Supplementary Note: Sequential mutation of an antibody Fv against a bacterial DUF7669 domain

The target was a DUF7669 domain-containing protein from Bacteria, and the sequence used may be one domain of it. The binder was an antibody Fv, with its heavy chain variable domain called HC and its light chain variable domain LC. All structures and outcomes below are computer predictions; none has been tested at the bench.

Target sequence: MGAKEEVLAAAKIVIKSRGINEFAVGEVIQYMQKNKTKYKEPTIRSQIVSRCCVNSPKHHDDQYKYFKRIRKNTYKILEF

The site combined helical residues (E5, L8, A9, K12, I15, K16), strand residues (K68, K76, I77) and loop residues (G19, I20, N21, V54, K65, Y66, L78, E79, F80). It therefore offered greasy surface, chiefly L8, I15, L78 and F80, ringed by many lysines.

Starting binder, HC then LC: VH: EVQLVESGGGLVQPGGSLRLSCAASGFTFSSSSMSWVRQAPGKGLEWVSVIDILGDTYYADSVKGRFTISRHNSKNTLYLQMNSLRAEDTAVYYCARRHVYIYVWGQGTTVTVSS VL: DIVMTQSPSFLSASVGDRVTITCRASQGIDSYDLAWYQQKPGKAPKLLIYAASSLESGVPSRFSGSGSGTEFTLTISSLQPEDFATYYCQQHSLFLRLTFGQGTKLEIK

Predicted starting complex, target first:
């Protein structure tokens, strides 16, 4: 399971515990760190805000459509 | 060319079971969420179920507990196991490839539940 | 679940007319989560509009989508004979659950 898959799985857990399809980057990082992920915080953050985010300011050739930023520091999970 | 071909529809009595299959080609099957959408005669579209790329499954309330979606990635095949069938399950069942939106639909397979 | 209500359920119009179909959501949704589909008799649906206002590849420019929050519209600027179909709006905002509007059947006079 690579970084993007682990981040997606963690985000699913966070939104399920909240009861709403919204999460902050820090919530996913905190969950993954509590569960002893091998990935460093900058890698996790990059997956959420950039690599797997459809409205990221950066263009990525290998962008995955997992997340969308819906307001400041708030993301939702898209269809996966 | 992306193709989805459903099969396994037919006539079945209330309380019976049926298994639908959807053969997929022309894309990386394991990287797509797959869904079933149904349409009763003369009625609108109703989402039934989805299986995501992590293998998690979600169901409409009307079928939860009776239907099971599954996939076999090495066979490029999506399944819908339908148990405890009811008359209101009578519909054309479409296999759908989802990647945010439904870009590709199959032509459908017909399930008729009647005594 | 989010209930999607379309209006009108049935519409009859002449070739060349401007047609507007409305979709209302029971609660506010992200425009990114809203799509429109066209279904001709005996055929599977086809995606027309995604992200509320973006045209899918191969869709004629006479089709357009707009709206935000709880109200969205599909407009056909000059109706053509081939536009005879049923139109559905669809959302996917909550836990990957989809809901469709009940459909709008468009007949050409």
């Amino acid at each position: 399971m690579g970084a993007k898959e682990e981040v997606l799985a963690a985000a699913k857990i966070v939104i399920k515990s909240r009861g709403i399809n919204e999460f902050a980057v820090g919530e996913v990082i905190q969950y993954m760190q509590k569960n002893k992920t091998k990935y460093k915080e900058p890698t996790i953050r990059s997956q959420i805000v950039s690599r797997c985010c459809v409205n990221s300011p950066k263009h990525h050739d290998d962008q995955y459509k997992y997340f969308k930023r819906i307001r400041k520091n708030t993301y939702k999970i898209l269809e996966f | 060319e992306v193709q989805l071909v459903e099969s396994g529809g037919g006539l079945v009595q209330p309380g019976g079971s049926l298994r639908l299959s959807c053969a997929a080609s022309g894309f990386t099957f394991s990287s797509s969420s797959m869904s079933w959408v149904r349409q009763a005669p003369g009625k609108g579209l109703e989402w039934v179920s989805v299986i995501d790329i992590l293998g998690d499954t979600y169901y409409a309330d009307s079928v939860k507990g009776r239907f099971t979606i599954s996939r076999h990635n090495s066979k490029n095949t999506l399944y819908l196991q339908m148990n405890s069938l009811r008359a209101e399950d009578t519909a054309v069942y479409y296999c759908a490839r989802r990647h945010v939106y439904i870009y590709v639909w199959g032509q459908g397979t017909t399930v008729t539940v009647s005594s | 679940d989010i209930v999607m209500t379309q209006s009108p359920s049935f519409l009859s119009a002449s070739v060349g007319d401007r047609v507007t179909i409305t979709c209302r959501a029971s609660q506010g949704i992200d425009s990114y989560d809203l799509a429109w589909y066209q279904q001709k008799p005996g055929k599977a649906p086809k995606l027309l509009i995604y992200a509320a206002s973006s045209l899918e590849s191969g869709v004629p420019s006479r089709f357009s989508g707009s709206g935000s929050g709880t109200e969205f519209t599909l407009t056909i600027s000059s109706l053509q004979p081939e536009d005879f179909a049923t139109y559905y709006c669809q959302q996917h905002s909550l836990f990957l659950r989809l809901t469709f509007g009940q459909g709008t059947k468009l007949e050409i006079k």

Residues are numbered sequentially along each chain, not by an antibody scheme. In the starting model, HC I53 and L54 covered target L8, while HC D52 and D56 formed salt bridges with target K12. LC D30 and D33 paired with target K68 and K76, and LC F95 packed on target I15, G19 and I20. Each design below was made from the working design, meaning the best so far, and was compared with it.

1. The first design carried HC R98Q + LC D30M. Introducing these mutations into the binder was predicted to lower its affinity for the target, so the starting binder remained the working design. HC R98 had only grazed target E79, whereas LC D30 had formed a salt bridge with target K68. The variant's complex was not predicted with confidence, so its new contacts are unknown. A likely factor was that methionine carries no charge to pair with a lysine.

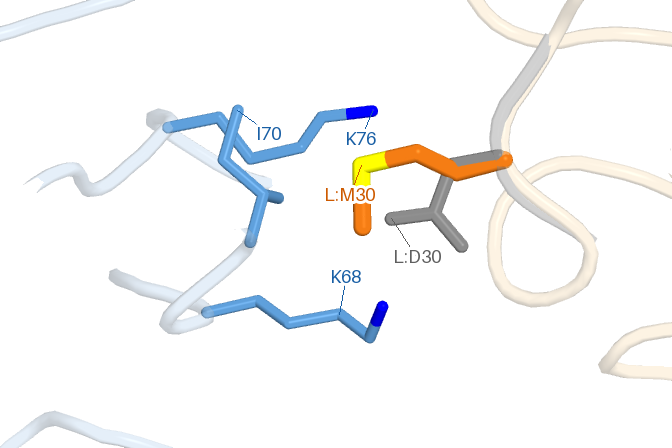
Close-up of LC D30M, with the variant laid onto the earlier pose, near target K68, I70 and K76; the old side chain is gray, the new one orange and the target residues blue. Each close-up shows one of several predicted models, with close polar atoms joined by dashes; the discussion ignores those that don't recur across predictions.

2. The next design combined HC S33L + HC V100L + LC L96I. Against the target, it made for a worse binder by prediction, and the working design was unchanged. HC S33 had hydrogen-bonded to the backbone of target F80 and packed on that residue, HC V100 had packed on target K65, and LC L96 on target F80. No reliable binding pose emerged for the variant. Leucine's side chain cannot hydrogen-bond, which may have cost the contact at position 33, but the three mutations were not separated.

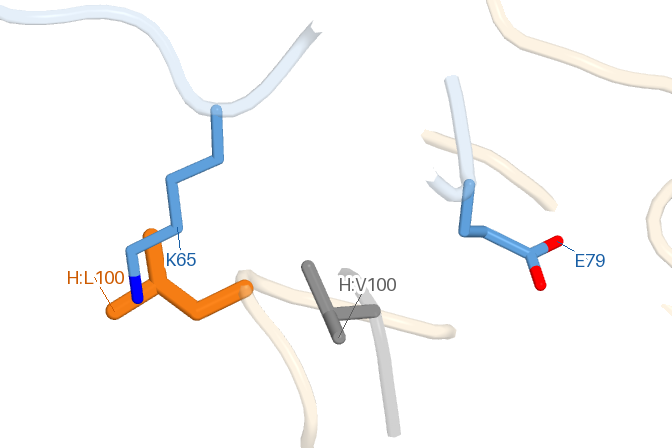
Close-up of HC V100L, with the variant laid onto the earlier pose, near target K65 and E79.

3. This design carried HC H99Y + LC L94Q. It was predicted to bind the target more tightly than the working design, and both mutations were carried forward. HC H99 had packed on target K65; Y99 kept that packing, added target L78 and hydrogen-bonded to the backbone of K65. LC L94 had made no steady contact, while Q94 packed on target N21. Tyrosine's pairing of an aromatic ring with a hydroxyl probably suited this mixed surface, though the share owed to each mutation is unknown.

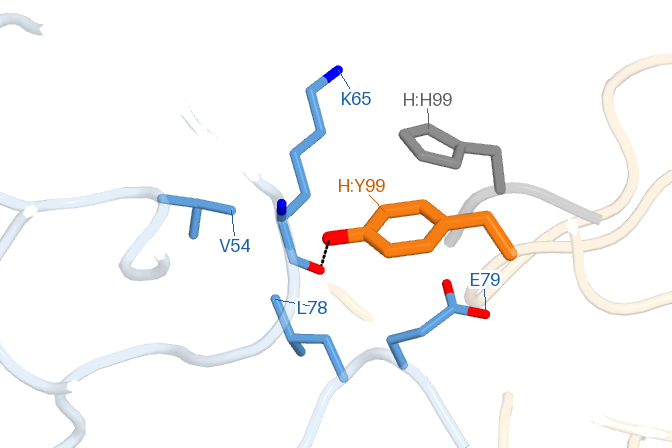
Close-up of HC H99Y near target V54, K65, L78 and E79.

4. The mutations here were HC L54F + LC D30S. Introducing them into the binder was predicted to lower its affinity for the target greatly, and they were dropped. HC L54 had packed on target L8, A9 and K12, and LC D30 had formed salt bridges with target K68 and K76. The model gave no trustworthy placement for the variant. Serine's lack of charge may have contributed by leaving those lysines unpaired; whether the larger phenylalanine also did harm cannot be told.

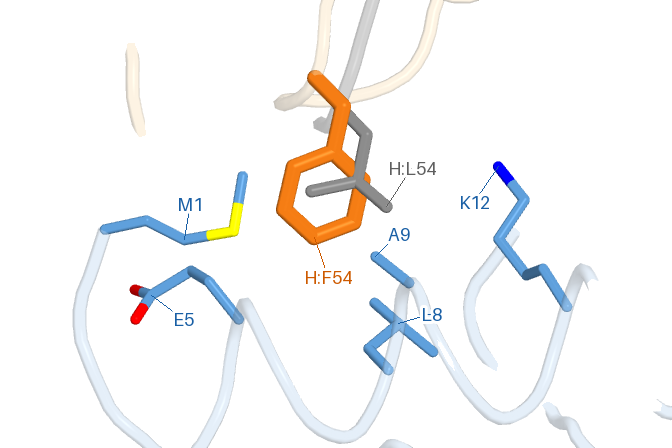
Close-up of HC L54F, with the variant laid onto the earlier pose, near target M1, E5, L8, A9 and K12.

5. This design joined HC D52L + HC I53W + LC D30E. Against the target, it made for a far worse binder by prediction, and the working design stood. HC D52 had paired with target K12 and packed on F80, HC I53 had packed on target L8, Y66 and E79, and LC D30 had bridged target K68 and K76. The variant's pose was too uncertain to interpret. Loss of the negative charge at HC 52 may have mattered. LC D30E kept its charge, so charge loss there cannot be the explanation.

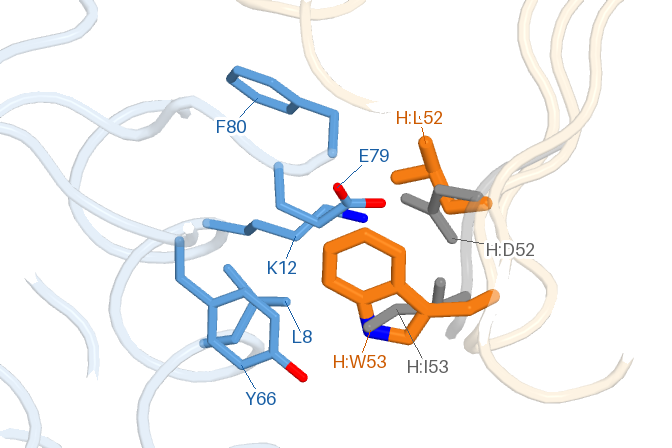
Close-up of HC I53W and HC D52L, with the variant laid onto the earlier pose, near target L8, K12, Y66, E79 and F80.

6. The design carried HC D52G + LC L96F. It was predicted to bind the target more tightly than the working design, and both mutations were kept. HC G52 gave up the salt bridge with target K12 and only brushed F80. LC L96 had lacked a steady contact, but F96 packed on target F80. Elsewhere, the backbone of HC S33 gained a hydrogen bond to target E79, HC L54 reached E5 and HC D56 packed on K12, while LC Y32 lost V54. The new aromatic contact may have helped offset the lost charge pair.

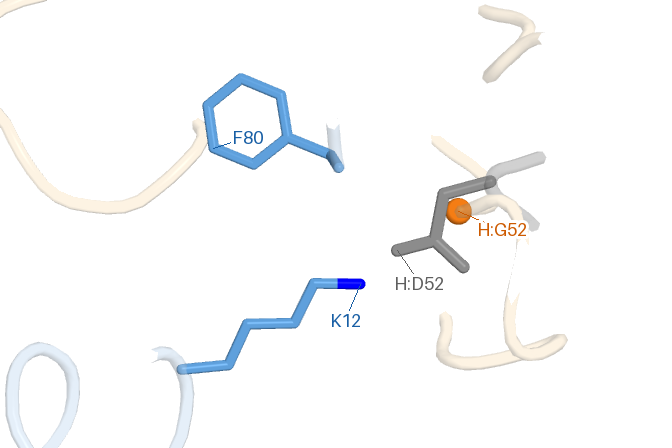
Close-up of HC D52G near target K12 and F80.

7. Here the mutations were HC F29I + LC F96L. Introducing them into the binder was predicted to lower its affinity for the target greatly, and neither was retained. HC position 29 made no steady contact before or after, and LC L96 still packed on target F80, as F96 had. The contacts at the mutated positions therefore do not explain the result. The pose did shift, however, losing the hydrogen bond from the HC S33 backbone to target E79 and the packing of LC F95 on I15.

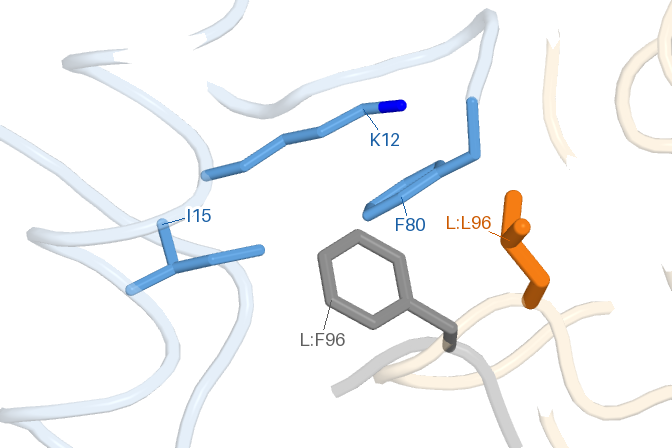
Close-up of LC F96L near target K12, I15 and F80.

8. This design combined HC Y99Q + LC Q94L. Against the target, it made for a far worse binder by prediction, and the working design was kept. HC Y99 had hydrogen-bonded to the backbone of target K65 and packed on K65, L78 and E79; Q99 merely skimmed F80. LC L94 packed on target G19, which Q94 had hardly met, and HC D56 no longer packed on K12. Losing the aromatic ring at HC 99 was probably costly, although the paired mutation leaves some doubt.

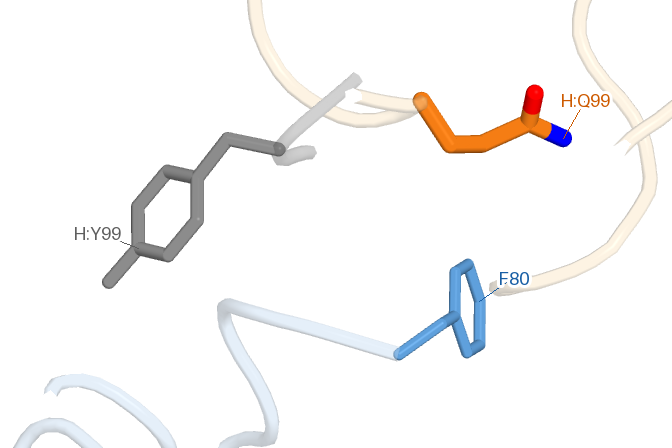
Close-up of HC Y99Q, with the old binder laid onto the new pose, near target F80.

9. The mutations were HC D56G + LC Y32W + LC S93I. The resulting design was predicted to bind the target far less tightly than the working design, which was retained. HC D56 had packed on target K12 and formed a salt bridge with it, LC Y32 had packed on target K68, K76 and L78, and LC S93 had shared a backbone-to-backbone hydrogen bond with N21. The variant's interface could not be modelled with confidence. Glycine has no charged side chain to hold K12, a plausible part of the loss.

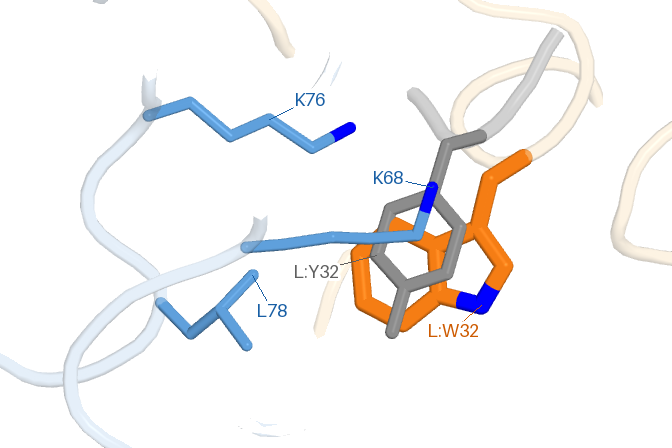
Close-up of LC Y32W near target K68, K76 and L78.

10. This design carried HC G52F + HC L54K + LC D33Q. Introducing these mutations into the binder was predicted to lower its affinity for the target greatly, and none was carried forward. HC G52 had scarcely met target F80, HC L54 had packed on target E5, L8 and A9, and LC D33 had formed a salt bridge with K76. The new complex remained unresolved. Neutral glutamine cannot form that salt bridge, which may have weakened the LC side, but the mutations were not tested apart.

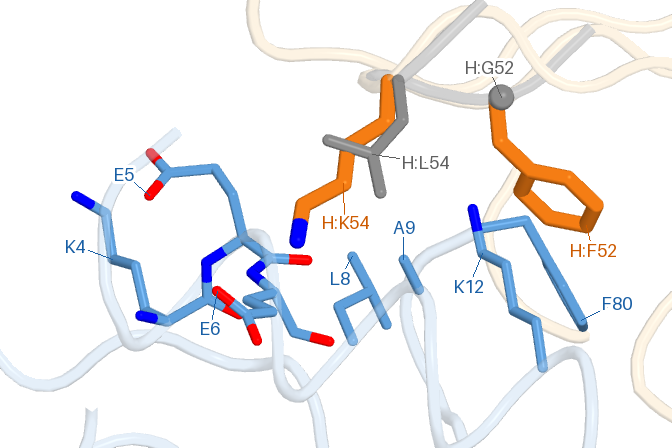
Close-up of HC L54K and HC G52F, with the variant laid onto the earlier pose, near target K4, E5, E6, L8, A9, K12 and F80.

11. The mutations were LC S93T + LC F95W + LC F96G. Against the target, this design made for a better binder by prediction, and all three were carried forward. W95 packed on target I15, K16 and G19, as F95 had. T93 lost the backbone hydrogen bond with N21, and G96 only touched the edge of F80. In exchange, LC Q94 hydrogen-bonded to the backbone of N21, HC Y58 packed on F80 and LC Y32 on V54. Hydrogen bonds from the backbones of HC S33 and I53, to E79 and F80, disappeared, as did packing of HC Y99 on E79. Tryptophan's larger aromatic surface may have helped, but its effect was not isolated.

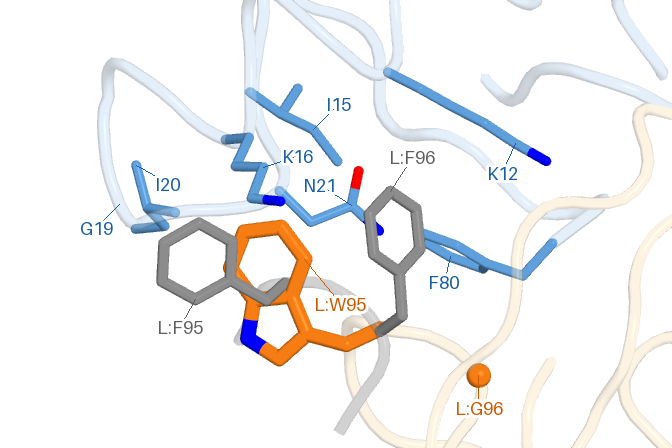
Close-up of LC F95W and LC F96G near target K12, I15, K16, G19, I20, N21 and F80.

12. This design carried HC Y99R + LC Y32K. It was predicted to bind the target far less tightly than the working design, which stayed in place. HC Y99 had hydrogen-bonded to the backbone of target K65 and packed on K65 and L78, while LC Y32 had packed on V54, K68 and L78. The variant yielded no dependable pose. Both mutations put positive charge beside target lysines, where repulsion is a likely cause.

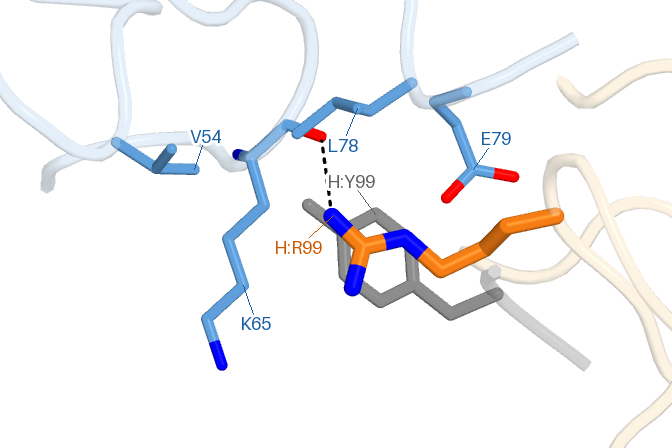
Close-up of HC Y99R near target V54, K65, L78 and E79.

13. The mutations were HC I53E + HC D56N + HC Y99N. Introducing them into the binder was predicted to lower its affinity for the target greatly, and they were set aside. HC I53 had packed on target L8, Y66 and E79, D56 had paired with K12, and Y99 had held K65 and L78. The altered interface could not be placed confidently. Exchanging greasy isoleucine for charged glutamate probably suited L8 and Y66 poorly, though any of the three may have contributed.

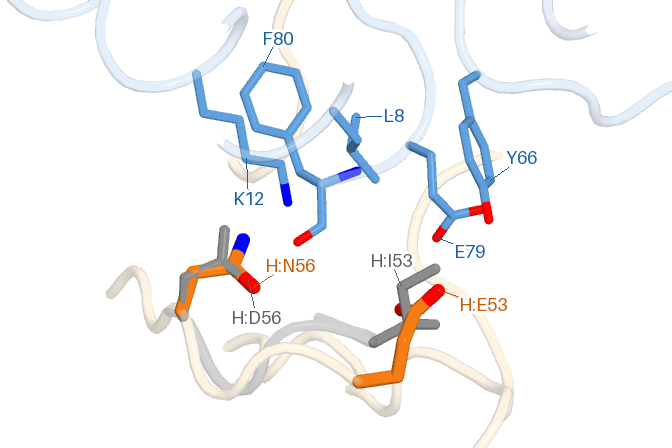
Close-up of HC I53E and HC D56N, with the variant laid onto the earlier pose, near target L8, K12, Y66, E79 and F80.

14. This design combined HC I53H + LC Y32L. Against the target, it made for a far worse binder by prediction, leaving the working design unchanged. HC I53 had packed on target L8, Y66 and E79, and LC Y32 on V54, K68 and L78. What replaced these contacts is unclear, because the variant's pose was not reliable. Histidine is more polar than isoleucine, a possible handicap against L8, but the two mutations cannot be disentangled.

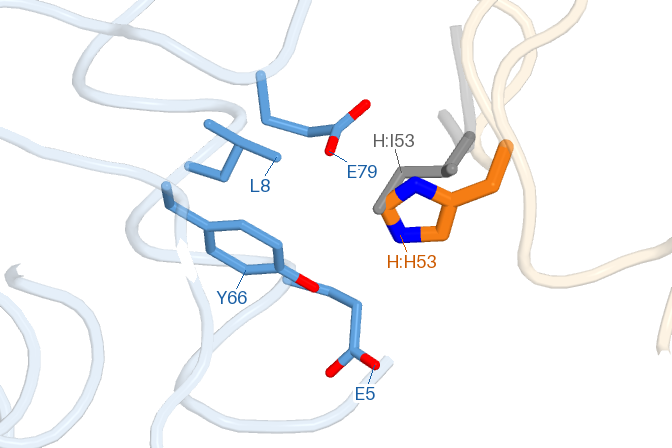
Close-up of HC I53H, with the variant laid onto the earlier pose, near target E5, L8, Y66 and E79.

15. The mutations were HC G52L + LC D33M + LC W95Y. This design was predicted to bind the target far less tightly than the working design, and none was adopted. HC G52 had barely met target F80, LC D33 had formed a salt bridge with K76, and LC W95 had packed on I15, K16 and G19. The model did not settle on a credible complex. Uncharged methionine cannot pair with K76, which may account for part of the loss.

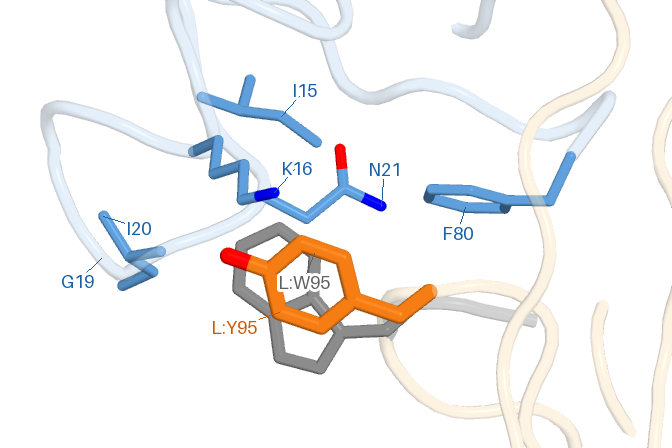
Close-up of LC W95Y, with the variant laid onto the earlier pose, near target I15, K16, G19, I20, N21 and F80.

The overall best was the design from paragraph 11, carrying HC D52G + H99Y and LC S93T + L94Q + F95W + L96G relative to the start. It was predicted to be a far better binder than the starting Fv, with a confidently modelled interface.

Final binder, HC then LC: VH: EVQLVESGGGLVQPGGSLRLSCAASGFTFSSSSMSWVRQAPGKGLEWVSVIGILGDTYYADSVKGRFTISRHNSKNTLYLQMNSLRAEDTAVYYCARRYVYIYVWGQGTTVTVSS VL: DIVMTQSPSFLSASVGDRVTITCRASQGIDSYDLAWYQQKPGKAPKLLIYAASSLESGVPSRFSGSGSGTEFTLTISSLQPEDFATYYCQQHTQWGRLTFGQGTKLEIK

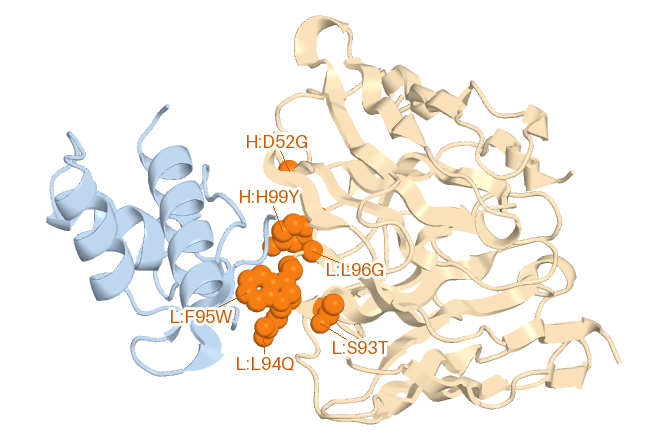
The whole final complex, with the target pale blue, the binder pale orange and the side chains that differ from the start shown as orange spheres.

The predictions favored a binder that matched this target's greasy patches while answering its lysines with acid. On HC, I53 and L54 covered the helix around target L8, and every replacement tried at either position appeared in a design that fared far worse. Aspartate was favored at HC 56, facing K12, and at LC 30 and 33, facing K68 and K76. Even glutamate at LC 30 came with a large loss, though alongside other mutations, so charge alone may not be enough. Tyrosine was favored at HC 99 and LC 32, where it met K65, K68 and L78; arginine, lysine and smaller side chains there are best avoided. At LC 95, a large aromatic residue packed on I15, K16 and G19, with tryptophan in the best design. Glycine served at HC 52, while leucine and phenylalanine there accompanied large losses. LC 96 gave no clear rule, since both phenylalanine and glycine appeared in improved designs. Because every design changed several residues at once, these preferences remain provisional until single mutations are examined.